User: What surface of the crossover junction endodeoxyribonuclease RusA does this minibinder cover?

Target: MIKLVIPGRPISKSNFKLHNVNGQAWMPAKGKYSKYLAYENMIAGYVNQQYQGEQIEENLITVMKLYFPNKKMGDLHNYPKSICDGLEKSGIIKNDKQLKPVMLFDFIDKENPRVEIELYPASEYAIEYNIVKK

Starting binder: DESEIDYDPEESGRVPVFIFDLKGNLLMIVAMTPKKAKKLVAKKPKGVIVIVLASPKDNVKIRFKVRRKQ

This is the structural model for those sequences.
């Protein structure tokens, strides 16, 4: 089991639809794209600081806990892409297809916004869930 | 080595949404509002099966765990 902590407000990768101009797709404005790439690079940097082991080639049960400073956030399902791209960029995994399943939960922490990532070898661990009457 | 999350739809206002591939392998669990969960199910996204197990009004909580296999 590996636990990783990425400081800072979680940043979502928008499902921006590229405009077609003359039959070619165009990227959005540089400012928005640069912030996105900077976040992925930041994630990769923190992962490299916290994990110096061999690249993991097996499938990983992946828990993502997103701590926001307030309730002003985008749709939660748009956040994993940046994290997955950052993990790939770090070299800790070969391919984001190894991250299956992904469990994604949000929390509020005004003092310490962050992303916590837990990685469990799928060969050794399983997800359990129970519905419990209140 | 274990993770545990107690999720109460009534307290959070969200429901866990389970997303499977067509072979039945779990791909993702994500908490979202009931309104967004209904919209996702209605879109019938290609190549996946989307299941919603509970709502805030069902008077239940959902306990998630990641445990070492026995």
């Amino acid at each position: 089991m590996i636990k990783l902590v990425i400081p800072g407000r979680p940043i979502s990768k928008s499902n921006f639809k590229l405009h077609n101009v003359n039959g070619q797709a165009w990227m959005p404005a540089k400012g928005k794209y640069s912030k996105y790439l900077a976040y992925e690079n930041m994630i990769a940097g923190y992962v490299n600081q916290q994990y110096q082991g061999e690249q993991i080639e097996e499938n990983l049960i992946t828990v993502m806990k997103l701590y926001f400073p307030n309730k002003k956030m985008g749709d939660l399902h748009n956040y994993p892409k940046s994290i997955c791209d950052g993990l790939e960029k770090s070299g800790i995994i070969k391919n984001d297809k190894q991250l299956k399943p992904v469990m994604l939960f949000d929390f509020i922490d005004k003092e310490n916004p962050r992303v916590e990532i837990e990685l469990y070898p799928a060969s050794e661990y399983a997800i359990e869930y129970n519905i419990v009457k209140k | 080595d274990e993770s545990e999350i107690d999720y109460d739809p009534e307290e959070s206002g969200r429901v866990p949404v389970f997303i499977f591939d067509l072979k039945g392998n779990l791909l993702m669990i994500v908490a979202m509002t009931p309104k967004k969960a209904k919209k996702l199910v209605a879109k019938k996204p290609k190549g996946v099966i989307v299941i919603v197990l509970a709502s805030p009004k069902d008077n239940v909580k959902i306990r998630f765990k990641v445990r070492r296999k026995q």

Advisor: It covers two exposed strand edges, pairing a strand of its own with each, along with the neighboring sheet face and part of a helix. The structures here are computed rather than measured, so every effect on binding is a prediction too. Each candidate adds substitutions to the running best binder and is compared with it.

User: Binder Asp1 has no steady target contact. If the binder carried D1W, would binding get stronger?

Advisor: No, predicted binding stays about the same. The tryptophan only grazes target Met1 and Tyr120, probably burying too little surface to matter. The start remains the running best.

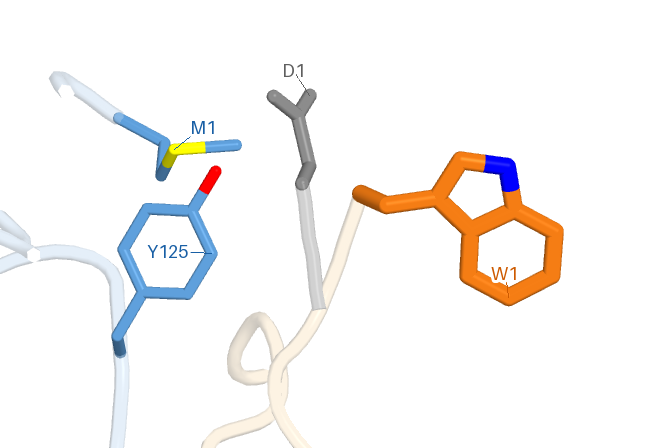
D1W beside target Met1 and Tyr125, with the old side chain gray, the new one orange and target residues blue. Throughout, dashed lines are the polar contacts of just the one model drawn; the text follows the consensus of the predictions, so the two can differ.

User: Binder Arg63 pairs its backbone with target Asn130. What happens in the R63L candidate?

Advisor: Predicted binding drops sharply, so it is set aside. No reliable bound arrangement emerges, leaving no new contacts to explain the loss.

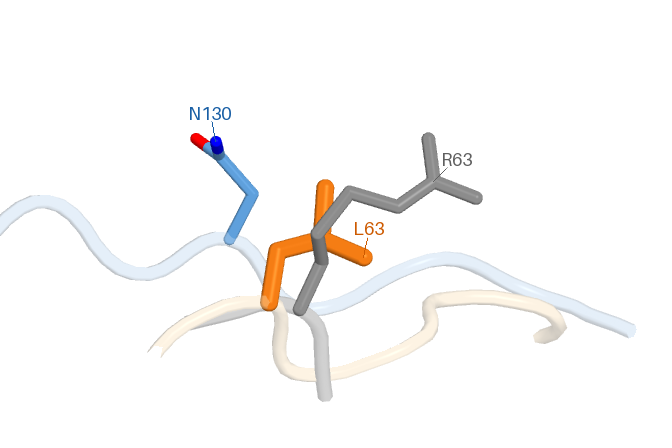
R63L laid onto the earlier design's pose, near target Asn130.

User: Binder Phe18 rests against target Tyr129. I'm worried that changing it along with Arg63, as F18Y/R63N, might wreck binding. Should I be?

Advisor: Yes, binding is predicted to worsen, although both positions keep their contacts. Alongside R63L, this suggests the arginine side chain matters, but F18Y could share the blame.

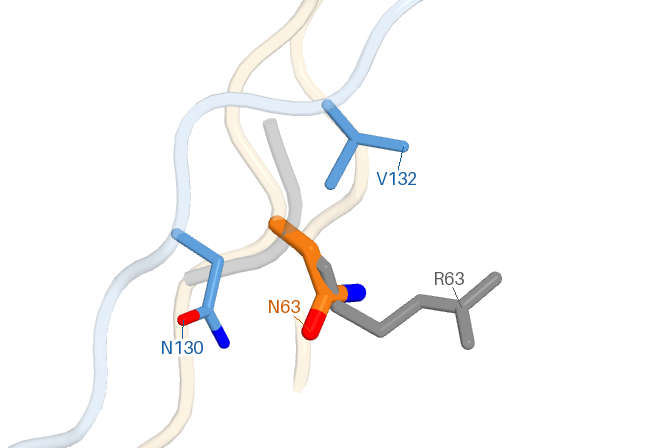
R63N with target Asn130 and Val132.

User: Binder Ile51 sits in a strand without steady target contact. Label I51K as gain, loss or neutral.

Advisor: A predicted gain, and the new running best. The lysine makes no lasting contact either, so the cause is unclear. It may be indirect: binder Ile19 now reaches target Leu18, and binder Leu27 and Met28 reach target Ala25, though some contacts elsewhere disappear.

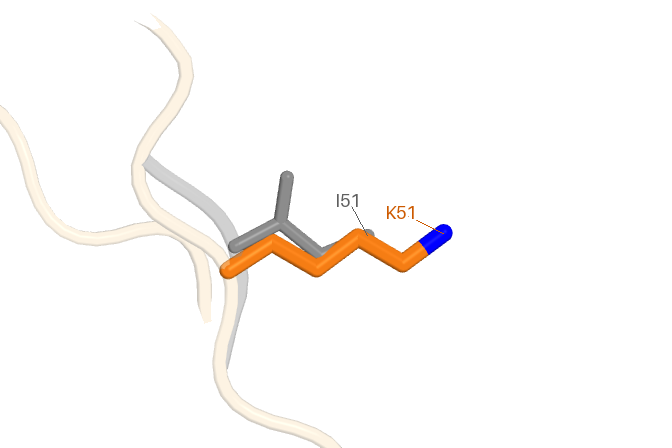
I51K, with no target residue close enough to draw.

User: Binder Ile5 touches target Lys65 and Phe105, while binder Met28 touches target Ala25, Trp26, Pro80 and Val102. Does I5Y/M28Q make a weaker binder?

Advisor: Yes, a weaker one in the prediction. The tyrosine keeps both partners, but the glutamine retains only target Val102. A polar amide may suit that greasy patch poorly, though neither substitution is isolated.

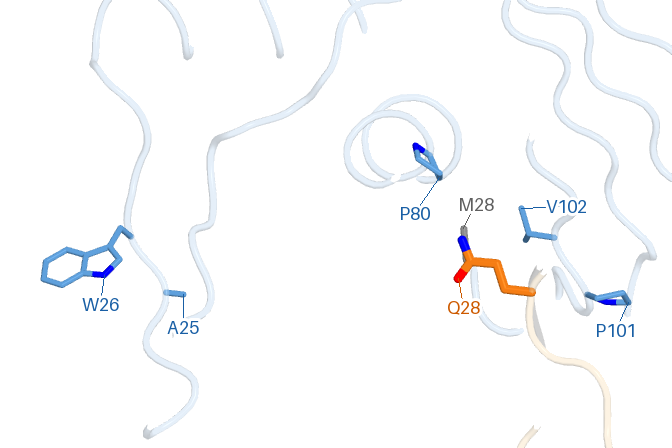
M28Q with target Ala25, Trp26, Pro80 and Val102.

User: Binder Glu2 brushes target Tyr120. Would E2D strengthen binding?

Advisor: No, it is expected to stay about level. Aspartate keeps the charge and only skims target Tyr120 and Tyr125. It is not carried forward.

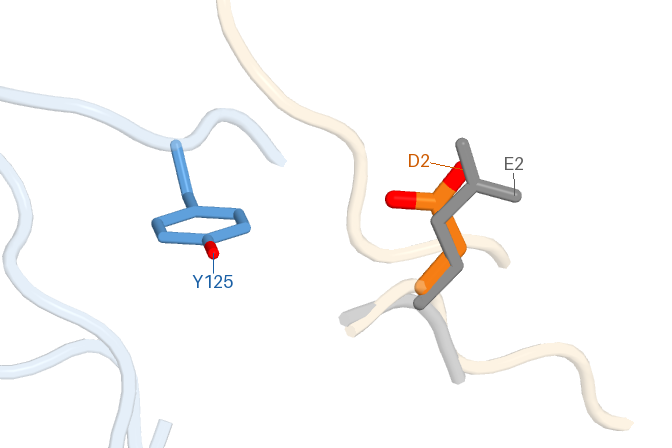
E2D near target Tyr125.

User: Binder Ser12, in a loop, just reaches target Asp106. What happens with S12H?

Advisor: Predicted binding goes up, and S12H joins I51K in the running best. Histidine lies against target Asp106 and hydrogen bonds to it, while binder Arg14 gains contact with target Met73. The larger polar side chain probably spans a gap that serine cannot.

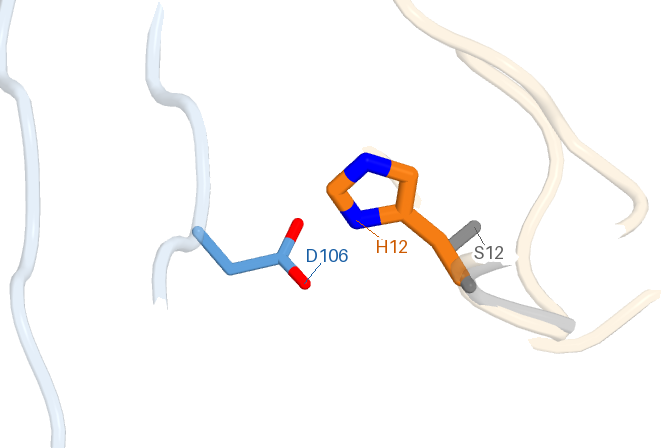
S12H with target Asp106.

User: Binder Arg68 forms a salt bridge with target Glu124, and both hydrogen bonds to and leans on target Tyr125. Should I worry about R68I?

Advisor: Yes, binding is predicted to worsen greatly. Isoleucine still touches target Tyr125 but cannot make either polar interaction, which likely explains the cost. Binder His12 also loses its hold on target Asp106.

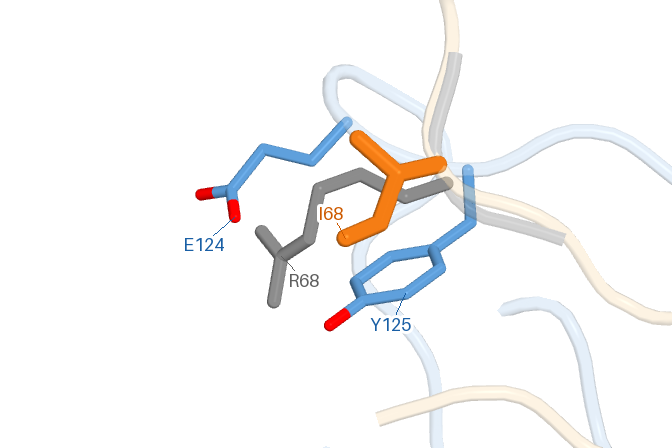
R68I with target Glu124 and Tyr125.

User: I19N/R68M replaces that same arginine plus binder Ile19, which contacts target Leu18 and Ala25. Gain, loss or neutral?

Advisor: A large predicted loss. Asparagine has no steady partner, and methionine keeps only the packing against target Tyr125. This fits a need for arginine's charged tip, although I19N may contribute.

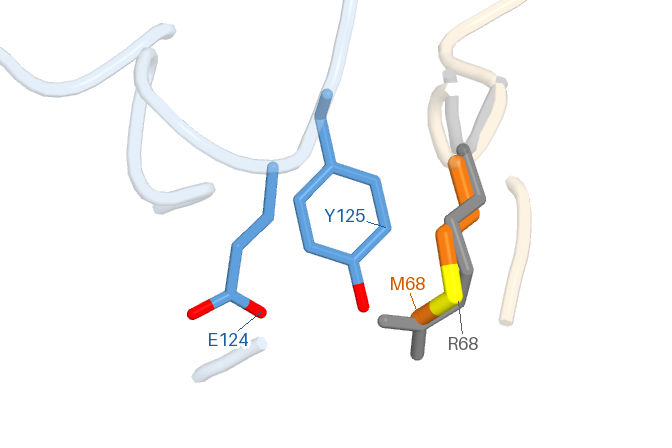
R68M with target Glu124 and Tyr125.

User: Binder Asp1 now grazes target Met1, Tyr120 and Tyr125, and binder Lys65 pairs backbones with target Glu128. Could you tell me whether D1S/K65I weakens binding?

Advisor: Yes, it is modelled as weaker. Serine has no stable contact, while isoleucine preserves the backbone bond. Packing shifts elsewhere, with binder Met28 leaving target Pro80, but the loss cannot be assigned to either substitution.

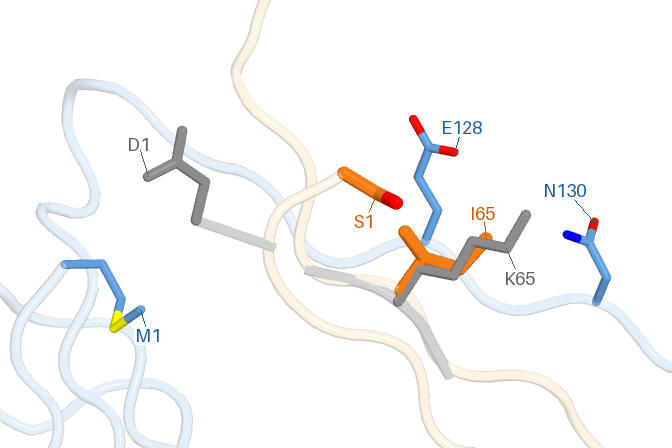
K65I and D1S with target Met1, Glu128 and Asn130.

User: Binder Glu10 forms a salt bridge from its loop to target Lys134. Would binding get stronger with E10L?

Advisor: No, it is predicted to weaken substantially. Leucine finds no steady partner, and the binder's nearby His12 and Arg14 lose packing. The charge pair probably helps position this whole loop.

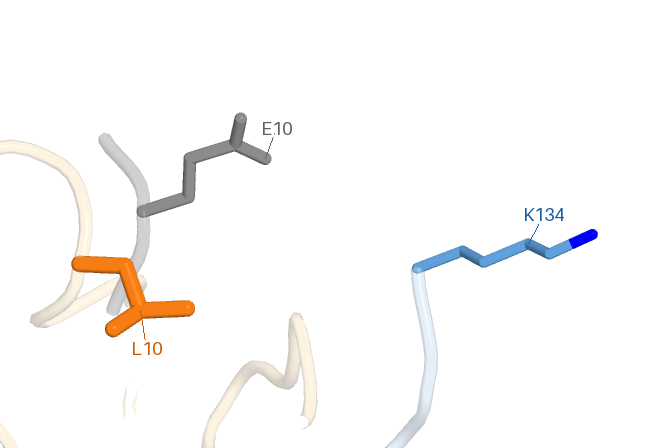
E10L near target Lys134.

User: Binder Arg67 pairs backbones with target Ala126 and lies against target Glu128, forming a salt bridge. What happens with R67K?

Advisor: Predicted binding stays put, as does the running best. Lysine keeps only the backbone bond, which suggests this salt bridge contributes little.

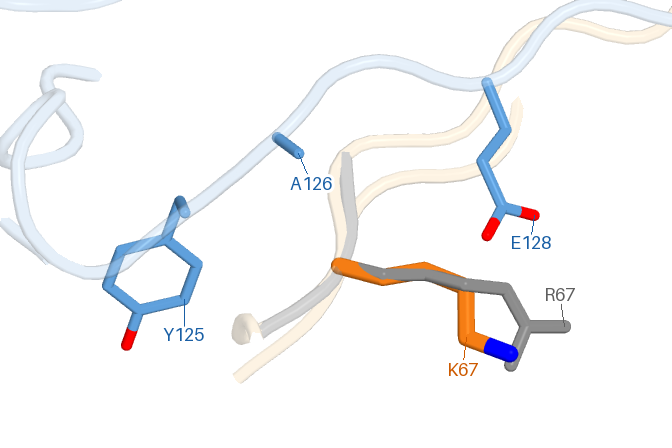
R67K with target Tyr125, Ala126 and Glu128.

User: D1S/I5Y changes the binder's lightly engaged Asp1 and its Ile5, which sits on target Lys65 and Phe105. Should I fear for binding?

Advisor: Yes, a steep decline is predicted. Serine brushes target Tyr125, and the new tyrosine trades target Lys65 for Phe107 while keeping Phe105. Binder Tyr7 and His12 lose their hydrogen bonds to target Asp106. The bulky ring may disturb that region, but neither substitution appears alone.

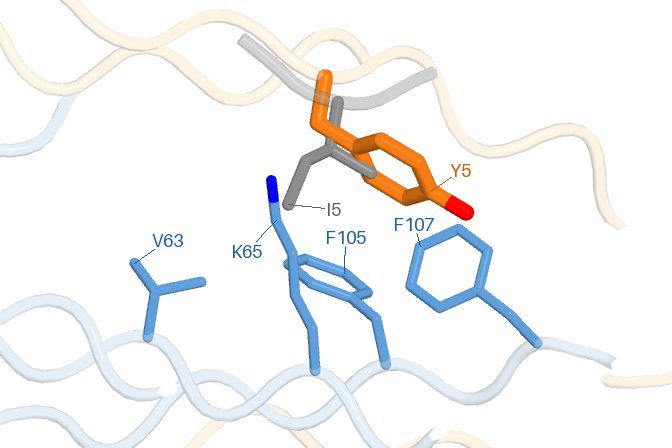
I5Y with target Val63, Lys65, Phe105 and Phe107.

User: Binder Ile62 rests on target Ile131. How would you label I62V?

Advisor: Neutral in the prediction, and not kept. Valine holds the same contact, and as another branched, strand-friendly residue it seems to do the same job.

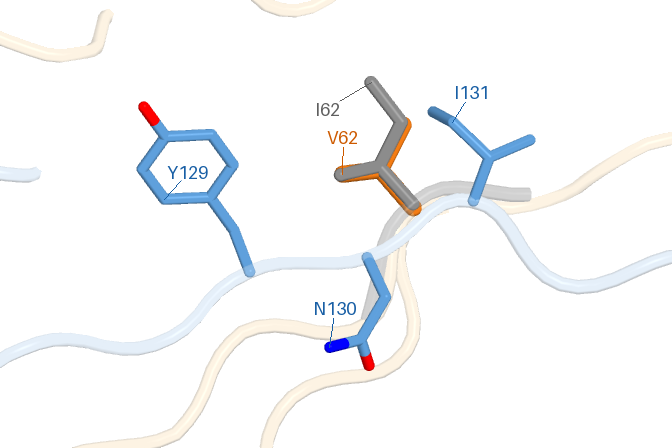
I62V with target Tyr129, Asn130 and Ile131.

User: Binder Leu26, in a loop, touches target Pro101. I was wondering whether L26M makes a weaker binder.

Advisor: Not weaker, just equivalent as modelled. Methionine keeps target Pro101 and adds Tyr129, perhaps paying for that reach with its flexibility. Leucine stays.

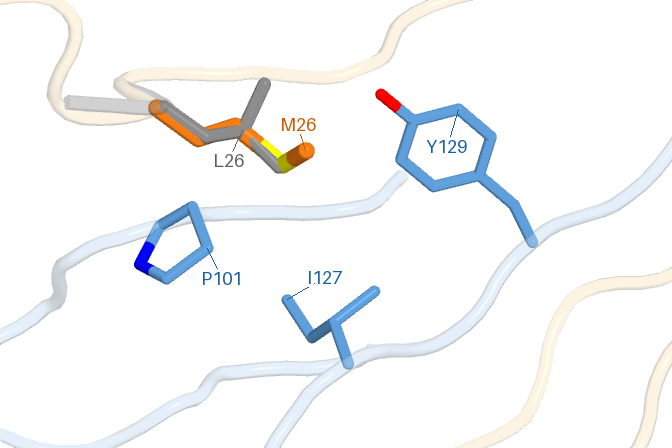
L26M with target Pro101, Ile127 and Tyr129.

User: Binder Leu27 touches target Ala25 and pairs backbones with target Val102. Would L27A bind more strongly?

Advisor: No, computed binding is about the same, so it is not adopted. Alanine gives up the packing but retains the backbone bond, apparently the more important interaction here.

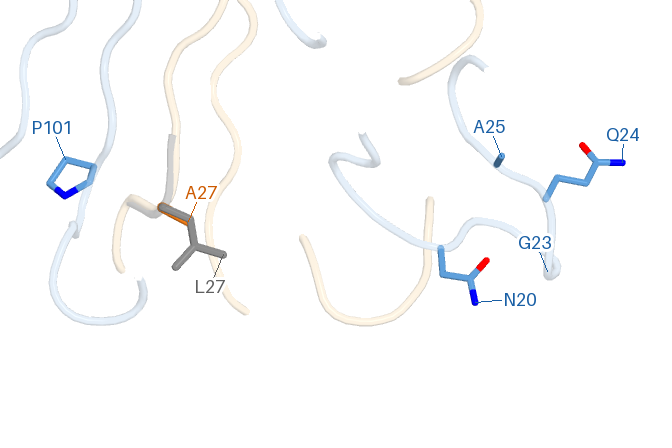
L27A with target Asn20, Gln24, Ala25 and Pro101.

User: Binder Ser3 hydrogen bonds to target Glu118, and binder Ala31 lightly touches target Leu76 and Leu104. What happens with S3M/A31P?

Advisor: Binding is expected to go up, and both enter the running best. Methionine exchanges the hydrogen bond for packing against target Val63 and Phe105, while proline settles against both leucines. Binder Phe64 also regains target Met103. Better hydrophobic burial is the likely reason, though the credit cannot be divided.

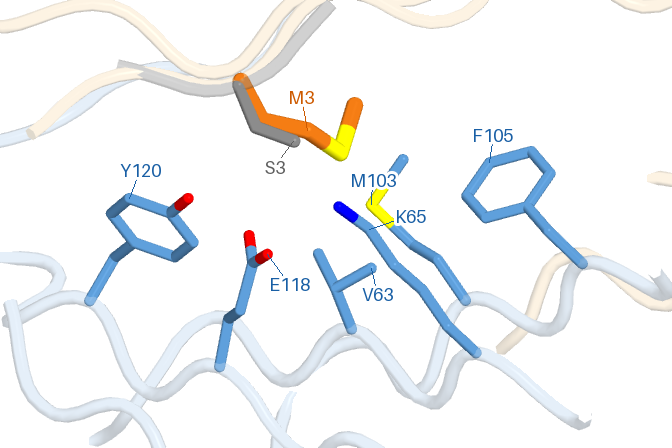
S3M with target Val63, Met103, Phe105 and Glu118.

User: Binder Lys69 lies along target Glu124, Tyr125 and Ala126, hydrogen bonding to the target backbone at Ala122 and Glu124. Is K69R cause for worry?

Advisor: No, it seems to leave predicted binding alone. Arginine keeps those contacts and adds a hydrogen bond to the backbone of target Tyr125, perhaps too exposed to water to help. Lysine stays.

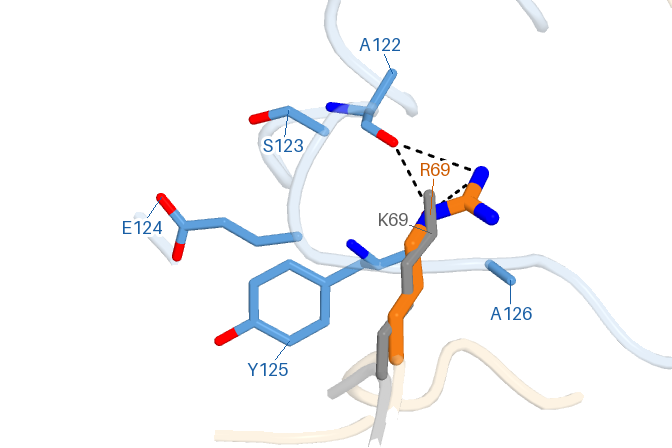
K69R with target Ala122 through Ala126.

User: Binder Val66 nestles among target Ile61, Tyr120 and Tyr125. Is V66S a gain, a loss or neutral?

Advisor: A large predicted loss. Serine only skims target Glu124 and Tyr125, the binder shifts position, and its Met3 leaves target Val63 and Phe105. Valine probably provides a hydrophobic anchor that a small hydroxyl side chain cannot replace.

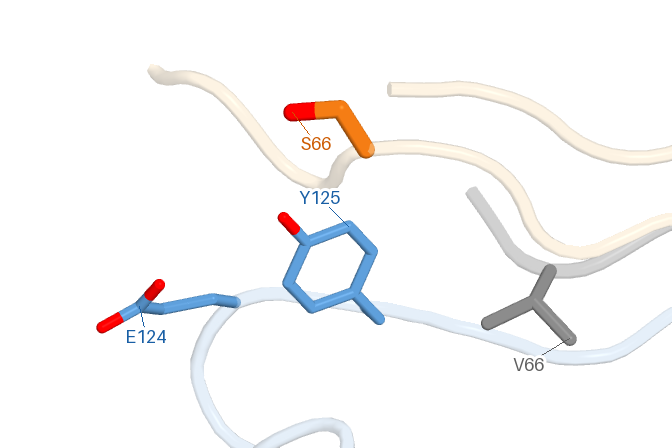
V66S near target Glu124 and Tyr125, with the old binder laid onto the new pose.

User: Which candidate is best overall?

Advisor: The one carrying S3M/S12H/A31P/I51K, predicted to bind far better than the start.

Its sequence: DEMEIDYDPEEHGRVPVFIFDLKGNLLMIVPMTPKKAKKLVAKKPKGVIVKVLASPKDNVKIRFKVRRKQ

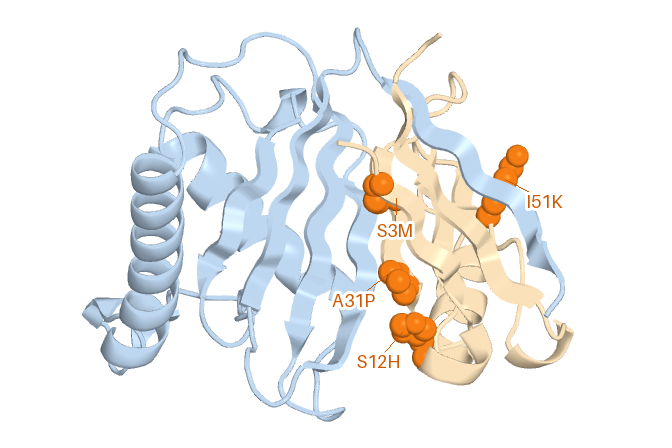
The final complex, with the target pale blue, the binder pale orange and side chains that differ from the start as orange spheres.

User: So what does this target want from a binder?

Advisor: The predictions favor backbone pairing along both target edges, at Val102 to Leu104 and Glu124 to Lys134, secured by a few side chains. The clearest are a hydrophobic valine at binder position 66 against target Ile61, Tyr120 and Tyr125, arginine at binder 68 for target Glu124 and Tyr125, and an acid at binder 10 for target Lys134.

They also favor histidine at binder 12 facing target Asp106 and, taken together, methionine at binder 3 and proline at 31 over hydrophobic patches. Binder Lys51 and Arg63 are preferred for reasons the contacts leave unclear.

They disfavor making the valine anchor polar, or putting hydrophobic residues at binder positions 10, 63 or 68. Tyrosine at binder 5 and polar residues at 19 or 28 are suspect, though seen only in paired substitutions. Conservative swaps at binder 2, 26, 62, 67 and 69 change little, even when they add a contact.